The target is a BON domain-containing protein from Actinoplanes.

Target sequence: MHPIRGSDDGGQDADFDVTAWVAGLNADDRLADLAAEELSSDPRIRGSRLEISVQNGVVILQGELESEDAREAARRRAWSLPGIRDVCDVVITPMSGV

Starting nanobody, numbered sequentially along the chain: QVQLQESGGGLVQAGGSLRLSCAASGTISNINYMGWYRQAPGKEREFVATISRGGSPDYADSVKGRFTISRDNAKNTVYLQMNSLKPEDTAVYYCAVPDIKRGRIRTIKQYWGQGTQVTVSS

Folding the sequences together gives this model.
Amino acid sequence: MHPIRGSDDGGQDADFDVTAWVAGLNADDRLADLAAEELSSDPRIRGSRLEISVQNGVVILQGELESEDAREAARRRAWSLPGIRDVCDVVITPMSGV
Amino acid sequence: QVQLQESGGGLVQAGGSLRLSCAASGTISNINYMGWYRQAPGKEREFVATISRGGSPDYADSVKGRFTISRDNAKNTVYLQMNSLKPEDTAVYYCAVPDIKRGRIRTIKQYWGQGTQVTVSS
Repeated sequence: MHPIRGSDDGGQDADFDVTAWVAGLNADDRLADLAAEELSSDPRIRGSRLEISVQNGVVILQGELESEDAREAARRRAWSLPGIRDVCDVVITPMSGV
Repeated sequence: QVQLQESGGGLVQAGGSLRLSCAASGTISNINYMGWYRQAPGKEREFVATISRGGSPDYADSVKGRFTISRDNAKNTVYLQMNSLKPEDTAVYYCAVPDIKRGRIRTIKQYWGQGTQVTVSS
């Protein structure tokens, strides 16, 4: 990432803070690890594959779970994670055949 | 990629004990949790117990106090000590592990063993 450029409005400092940006990336990385651990620990969240990524505190769930009950359990567990801002649930289930 | 081998099932009288084992092998990324599930004839597969890498167990209410889950991290092996067995415990017991592949996207793949039969006679 680039260094913070100078102020562009009314004496405000540069609008990019490298330390804050790195802290945000580290927080997302830690939330992704926590999500993977928490969702893998829940026996209700069953399926062939669950893919997890985190961007700016938003947990993105992809993959395939065995039922809508499992999908709901995954969504609910993700919402319980500390520091979460939102859940983007794009998991598919077999009942969604067409 | 991950292969699970259960052992230790069999026939036992009510009140008896059995110890199940399950060894994970193959291409393993990260197994934080190992667990046991069971399926009786005509019923859905149900959770029995799970244990974290740090040794923290969790149990279904129906087995709490009678079953003890443990693991040997060096061998990637999980055990289920089943005491005070009841005819209602009769089922095929399955070992299950979620393997977590860490990358930009964390991927959890659930692996299952072939199952081991436990039969408890009255």

All structures and binding outcomes here are computational estimates, and none has been measured in an experiment.

## Aspartate at 32

What does p.Asn32Asp do in the nanobody's CDR1 loop?

Prediction: The calculation disfavors it, so the starting design remains the incumbent, the best design so far. Asn32 only grazes the target's Glu37, and aspartate puts a negative charge beside that acidic side chain. Repulsion is a plausible cost, although the nanobody's Arg102 also loses its salt bridge to target Asp29.

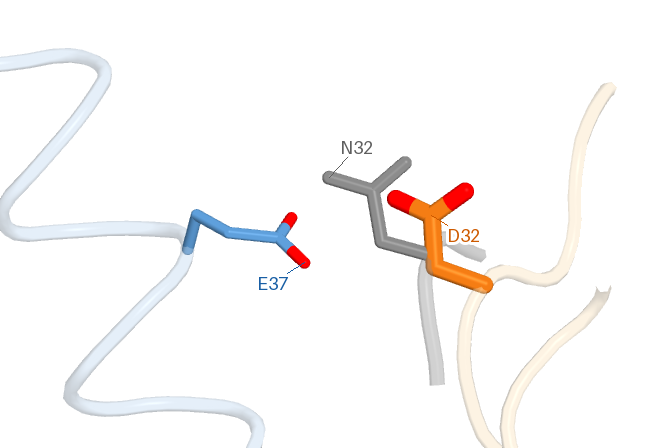
The p.Asn32Asp mutation near target Glu37, with the old side chain in gray, the new one in orange and target residues in blue. Here and below, any dashes link polar atoms that lie close in one sampled model; the text counts only contacts that most of the models share.

## Tyrosine at 58

Does p.Asp58Tyr, in CDR2, make a difference?

Prediction: The calculation is essentially indifferent, and Asp58 stays. Neither side chain makes lasting contact with the target, which probably explains why such a large change in chemistry counts for so little.

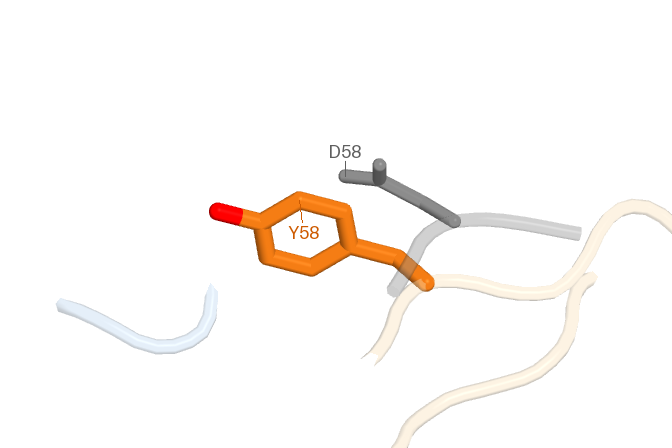
The p.Asp58Tyr mutation, with no target residue near enough to draw.

## Serine at 106

How does p.Arg106Ser fare in CDR3?

Prediction: This candidate is disfavored. Arg106 forms salt bridges with the target's Asp29 and Asp33, hydrogen-bonds to the Asp29 backbone and lies against Ala32 and Ala36. Serine keeps only the main-chain hydrogen bond to target Ile52, apparently being too short for the rest. The nanobody's Arg102 trades its salt bridge with target Asp29 for one with Glu37, but the rearrangement does not make up the loss.

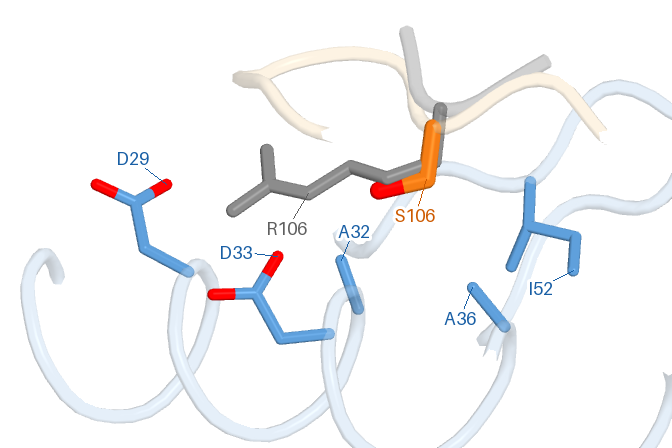
The p.Arg106Ser mutation with target Asp29, Ala32, Asp33, Ala36 and Ile52.

## Arginine at 33

What happens when p.Tyr33Arg puts a positive charge in CDR1?

Prediction: The calculation disfavors the mutation. Tyr33 hydrogen-bonds to the target's Glu37 and rests against Glu37 and Ser41, whereas arginine retains only the Ser41 contact. No salt bridge to Glu37 forms, so the long, charged side chain may be paying for its place at the interface without gaining a partner.

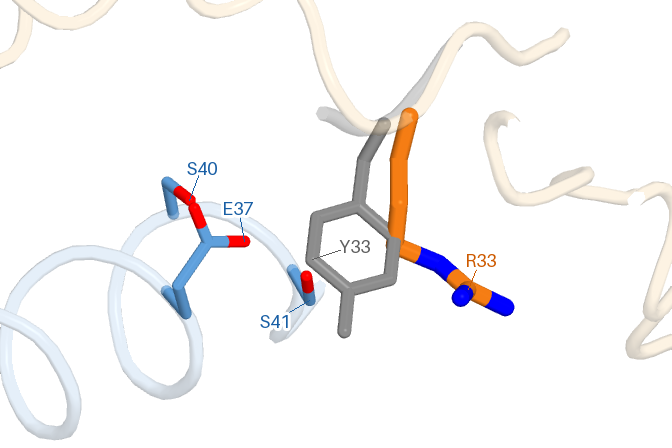
The p.Tyr33Arg mutation with target Glu37, Ser40 and Ser41.

## Glutamate at 106

What follows from reversing a CDR3 charge with p.Arg106Glu?

Prediction: It is strongly disfavored. The candidate has no reliably modelled binding arrangement, so its contacts cannot be read. In the incumbent's arrangement, glutamate would give up arginine's salt bridges and face the target's Asp29 and Asp33 with a like charge, a likely source of trouble.

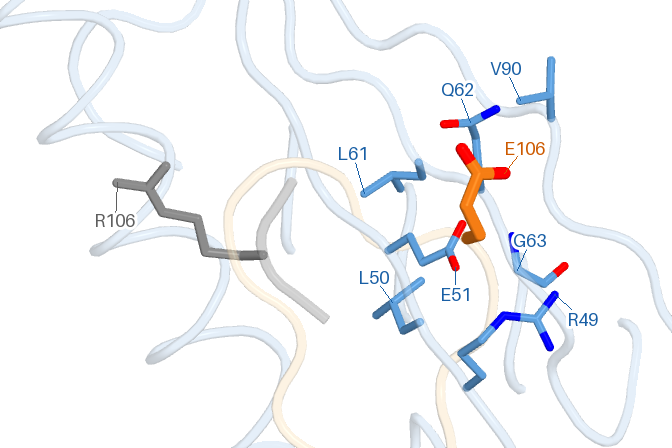
The p.Arg106Glu variant overlaid on the incumbent's pose, with target residues including Arg49, Leu50 and Glu51.

## Threonine at 33

How does a smaller CDR1 side chain do, with p.Tyr33Thr?

Prediction: The calculation favors it, and this candidate becomes the incumbent. Threonine keeps the contact with target Ser41 and gives up tyrosine's hydrogen bond and packing with Glu37. Arginine lost those too, so that loss alone cannot account for either result. A compact, uncharged residue may simply sit more easily against this helix, though no new contact explains the gain.

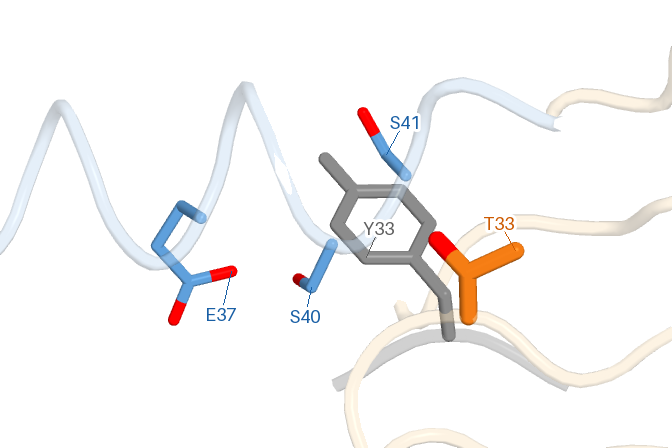
The p.Tyr33Thr mutation with target Glu37, Ser40 and Ser41.

## Valine at 106

With Thr33 in place, what is the effect of p.Arg106Val in CDR3?

Prediction: This mutation is heavily disfavored. Like serine, valine preserves the main-chain bond to target Ile52 but none of arginine's contacts with Asp29, Ala32, Asp33 or Ala36. The nanobody's Ile100 also leaves target Ala36, and its Arg102 no longer pairs with Asp29. A short hydrophobic group seems a poor substitute for a long cation at this acidic patch.

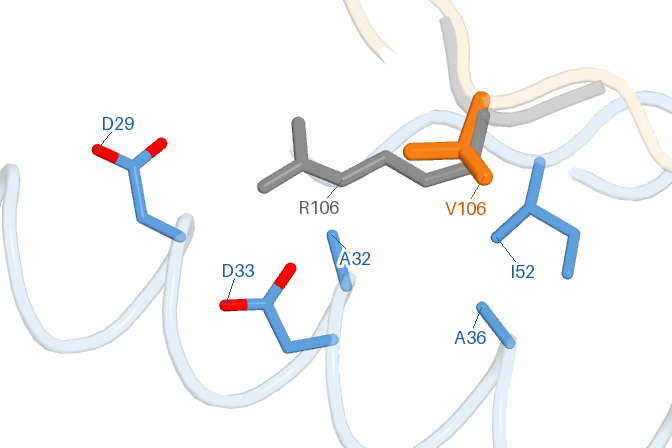
The p.Arg106Val mutation with target Asp29, Ala32, Asp33, Ala36 and Ile52.

## Tyrosine at 102

What about replacing a different CDR3 arginine, through p.Arg102Tyr?

Prediction: Tyrosine is favored by the calculation and joins Thr33 in the incumbent. It still lies against the target's Asp33, although arginine's salt bridges to Asp29 and Asp33 are gone. Those bridges may have been redundant, since the nanobody's Arg106 serves the same aspartates. Further along the loop, Gln110 gains a hydrogen bond to the backbone of target Gly47, which may contribute.

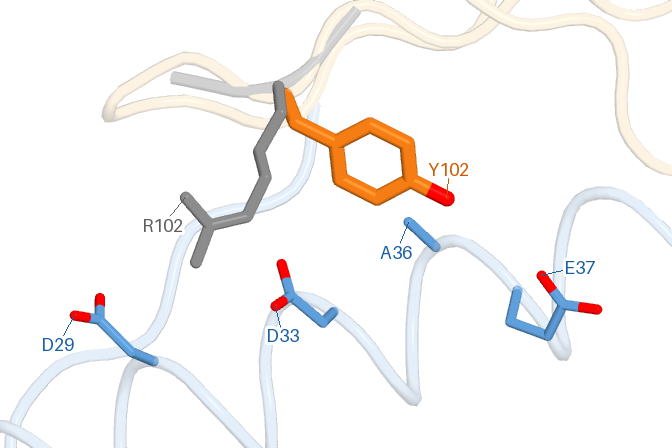
The p.Arg102Tyr mutation with target Asp29, Asp33, Ala36 and Glu37.

## Leucine at 100

Does swapping isomers in CDR3 with p.Ile100Leu matter?

Prediction: The swap is disfavored. Ile100 sits on the target helix at Ala36 and Ser40, while leucine touches Ala36 and Glu37, and the nanobody's Gln110 loses its bond to target Gly47. Leucine branches one carbon further from the backbone, which may push its nonpolar bulk toward the charged glutamate.

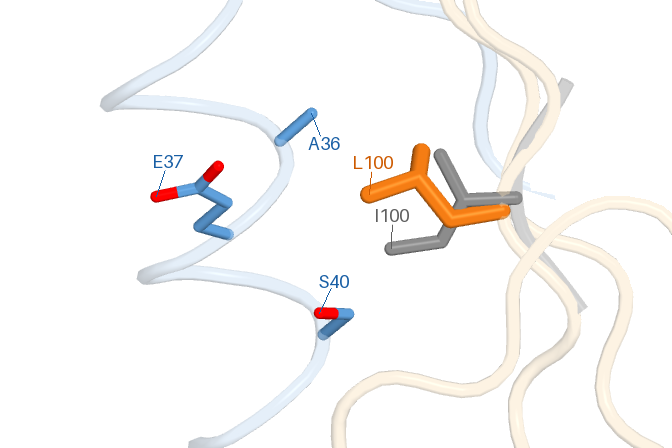
The p.Ile100Leu mutation with target Ala36, Glu37 and Ser40.

## Leucine at 108

How is the same swap received further along CDR3, as p.Ile108Leu?

Prediction: The calculation disfavors it by a wide margin. Ile108 lies between helix and strand, touching the target's Ala36, Ser40 and Leu50 and bonding to Leu50 through the main chain. Leucine keeps all this and adds Leu39 and Ile52, yet the nanobody's Gln110 loses its hydrogen bonds to target Gly47 and Ser48. Isoleucine's branching next to the backbone suits an extended strand, so leucine may hold this stretch less well despite touching more.

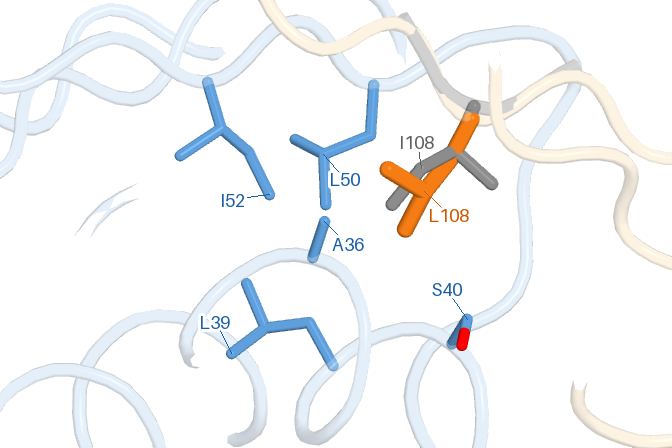
The p.Ile108Leu mutation with target Ala36, Leu39, Ser40, Leu50 and Ile52.

## Aspartate at 110

What does a negative charge near the end of CDR3 do, with p.Gln110Asp?

Prediction: It is favored, and the incumbent now carries Thr33, Tyr102 and Asp110. Gln110 hydrogen-bonded to the backbone of the target's Gly47 and Ser48. Aspartate drops the Ser48 bond but keeps the one to Gly47, nestles against Arg46 and Gly47, and forms a salt bridge with Arg46. The nanobody's framework Tyr37 also switches from packing against that arginine to hydrogen-bonding with it. Matching this loop's positive charge probably drives the gain.

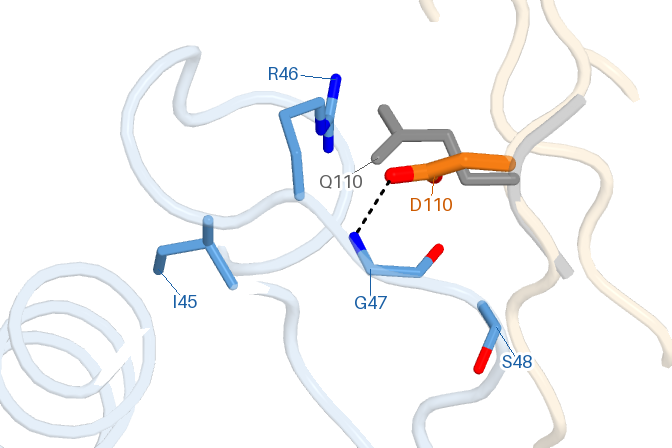
The p.Gln110Asp mutation with target Ile45, Arg46, Gly47 and Ser48.

## Tyrosine at 108

How does an aromatic ring fare in CDR3, with p.Ile108Tyr?

Prediction: This candidate is strongly disfavored. Tyrosine keeps the contacts with target Ser40 and Leu50, touches Leu39 and hydrogen-bonds to the backbone of Leu39 and Ile45. It loses target Ala36, however, and the nanobody's Asp110 no longer rests on Gly47. As with leucine, new contacts come with a disturbance at position 110, suggesting that isoleucine's shape matters more than extra reach.

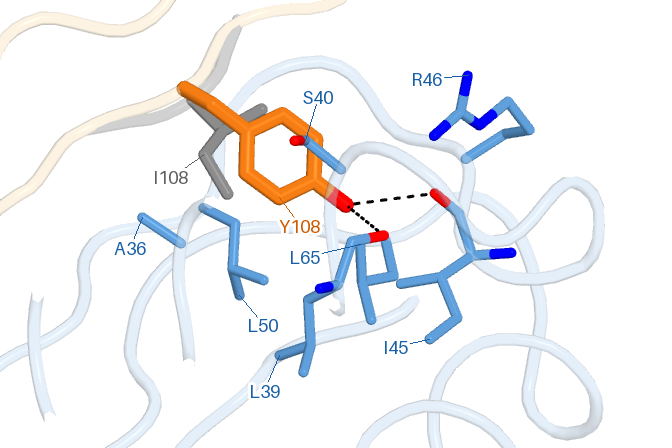
The p.Ile108Tyr mutation with target residues including Ala36, Leu39, Ser40, Ile45 and Leu50.

## Aspartate at 32, revisited

What does p.Asn32Asp do in CDR1 on the current incumbent?

Prediction: This time the calculation has no real preference, and Asn32 is retained. Both side chains merely brush the target's Glu37, without the close approach of like charges seen earlier. The intervening mutations, perhaps the neighboring Thr33, may have changed how this residue sits.

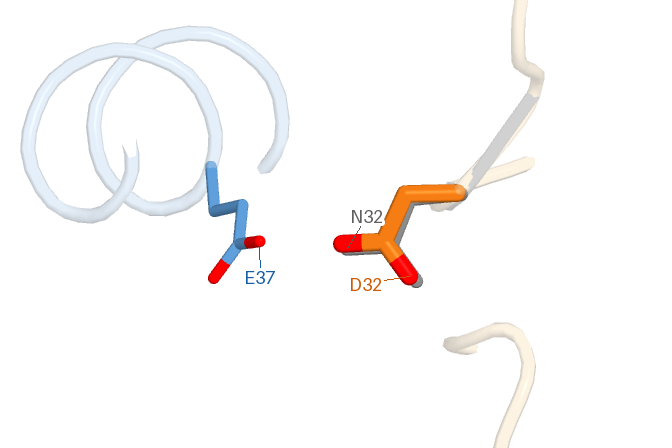
The p.Asn32Asp mutation near target Glu37.

## Tryptophan at 102

Does a larger ring in CDR3, from p.Tyr102Trp, change anything?

Prediction: The candidate is neither favored nor disfavored, so Tyr102 stays. Tryptophan keeps tyrosine's contact with target Asp33 and spreads onto Ala36 and Glu37. The position appears to have room for either ring, but covering more of this largely acidic surface brings no evident benefit.

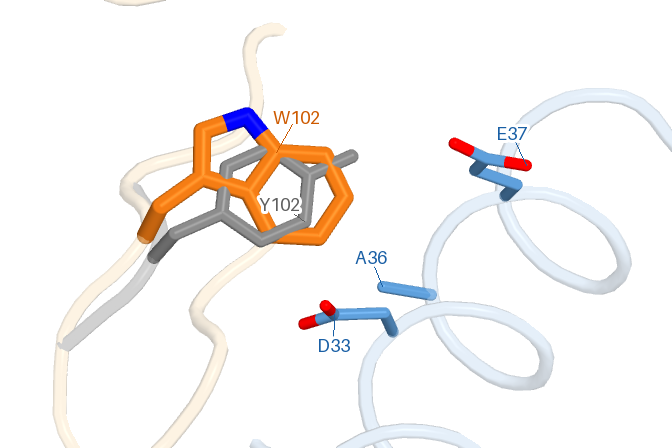
The p.Tyr102Trp mutation with target Asp33, Ala36 and Glu37.

## Valine at 100

What comes of trimming a CDR3 side chain with p.Ile100Val?

Prediction: The calculation rates it about level with the incumbent, which keeps Ile100. Valine only skims the target's Ala36 and Ser40, but the nanobody's Tyr102 now reaches Ala36 and its Ile108 reaches Leu39, perhaps compensating. Unlike leucine, valine shares isoleucine's branching at the beta carbon, which may be the feature that counts.

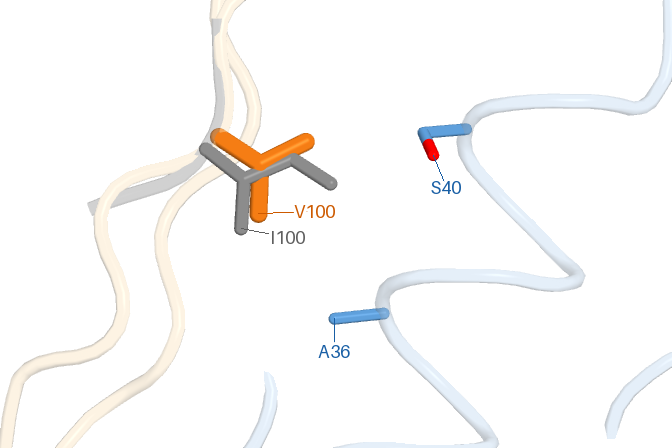
The p.Ile100Val mutation with target Ala36 and Ser40.

## Leucine at 98

What is the effect of p.Pro98Leu near the start of CDR3?

Prediction: Leucine is disfavored. It keeps proline's contact with target Ser40 and adds Arg46, while the nanobody's Asn32, Thr33 and Tyr37 gain hydrogen bonds to the target. But Thr33 comes off target Ser41, and Ile100 comes off Ser40. A larger residue without proline's rigid ring may unsettle the snug fit around the end of this helix.

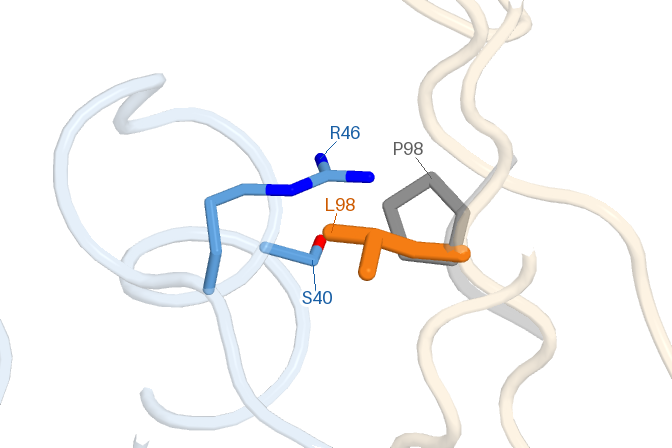
The p.Pro98Leu mutation with target Ser40 and Arg46.

## Tyrosine at 100

How does p.Ile100Tyr fare where CDR3 meets the target helix?

Prediction: The calculation disfavors it sharply. Of isoleucine's target partners, tyrosine holds Ala36 and loses Ser40, gaining nothing in return. Since valine is tolerated with only faint contact there, the ring's bulk and shape are likelier culprits than the missing contact alone.

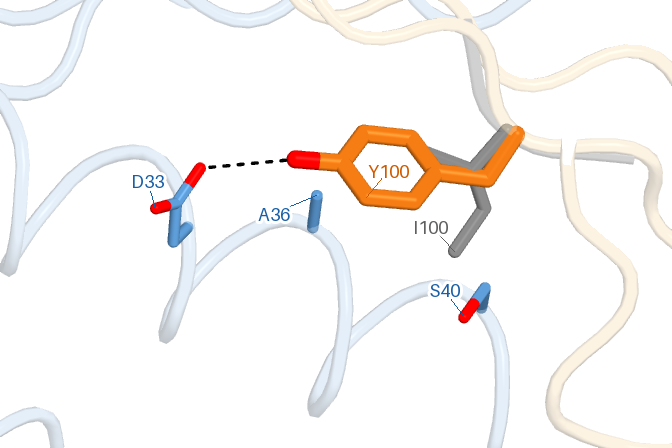
The p.Ile100Tyr mutation with target Asp33, Ala36 and Ser40.

## Tyrosine at 106

What happens when p.Arg106Tyr exchanges a CDR3 charge for a ring?

Prediction: The mutation is strongly disfavored, and the incumbent stands. No dependable binding arrangement emerges, leaving no new contacts to interpret. Tyrosine is large but cannot form salt bridges with the target's Asp29 and Asp33. Together with serine, glutamate and valine, it suggests that this position needs both reach and positive charge.

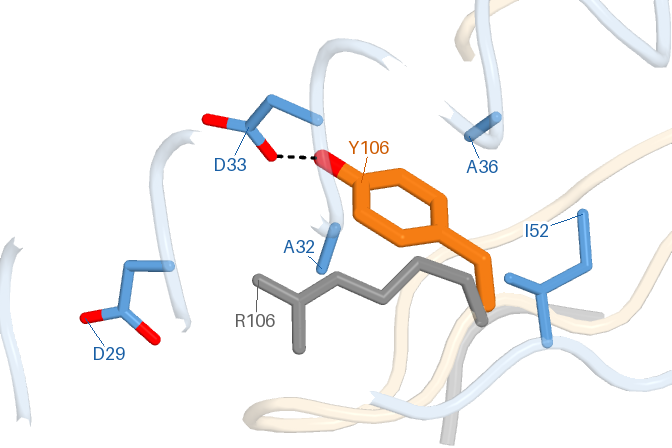
The p.Arg106Tyr mutation with target Asp29, Ala32, Asp33, Ala36 and Ile52.

## The resulting design

The best design overall is p.Tyr33Thr + p.Arg102Tyr + p.Gln110Asp. The calculation strongly favors it over the starting nanobody and models its interface with confidence.

Final sequence: QVQLQESGGGLVQAGGSLRLSCAASGTISNINTMGWYRQAPGKEREFVATISRGGSPDYADSVKGRFTISRDNAKNTVYLQMNSLKPEDTAVYYCAVPDIKYGRIRTIKDYWGQGTQVTVSS

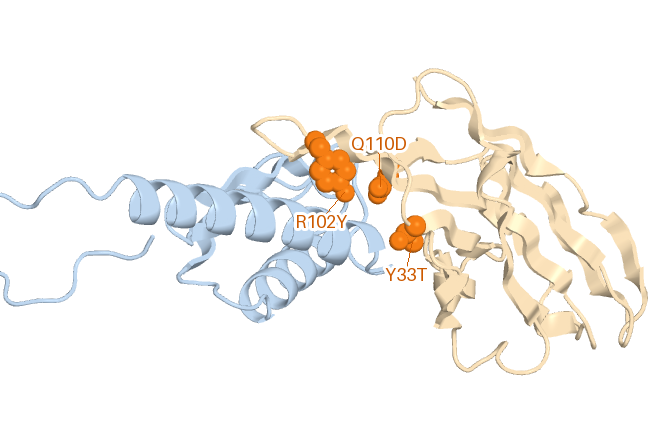
The final complex, with the target in pale blue, the nanobody in pale orange and the side chains that differ from the start as orange spheres.

## What this target wants

The predictions favor a CDR3 that bonds through its main chain to the target's Leu50 and Ile52 while its side chains cover the neighboring helix. Nanobody Arg106, paired with target Asp29 and Asp33, and Ile108, fitted between helix and strand, resist every replacement tried. At the target's Arg46, the preferred partner is an aspartate at nanobody position 110.

Along the helix, the calculation favors compact nanobody residues: threonine at 33, proline at 98, and isoleucine or valine at 100. Position 102 does well with an aromatic ring. The framework adds Tyr37 and Phe47 against target Pro43, Trp112 against target Arg46, and Arg45 paired with target Glu66, although none of these was varied.

The predictions argue against removing or reversing the charge at nanobody position 106, using leucine or tyrosine at 100 or 108, and placing leucine at 98 or arginine at 33. Aspartate at 32 is neutral at best. Added contacts alone are a poor guide here, where side-chain shape and well-placed charge appear to count for more.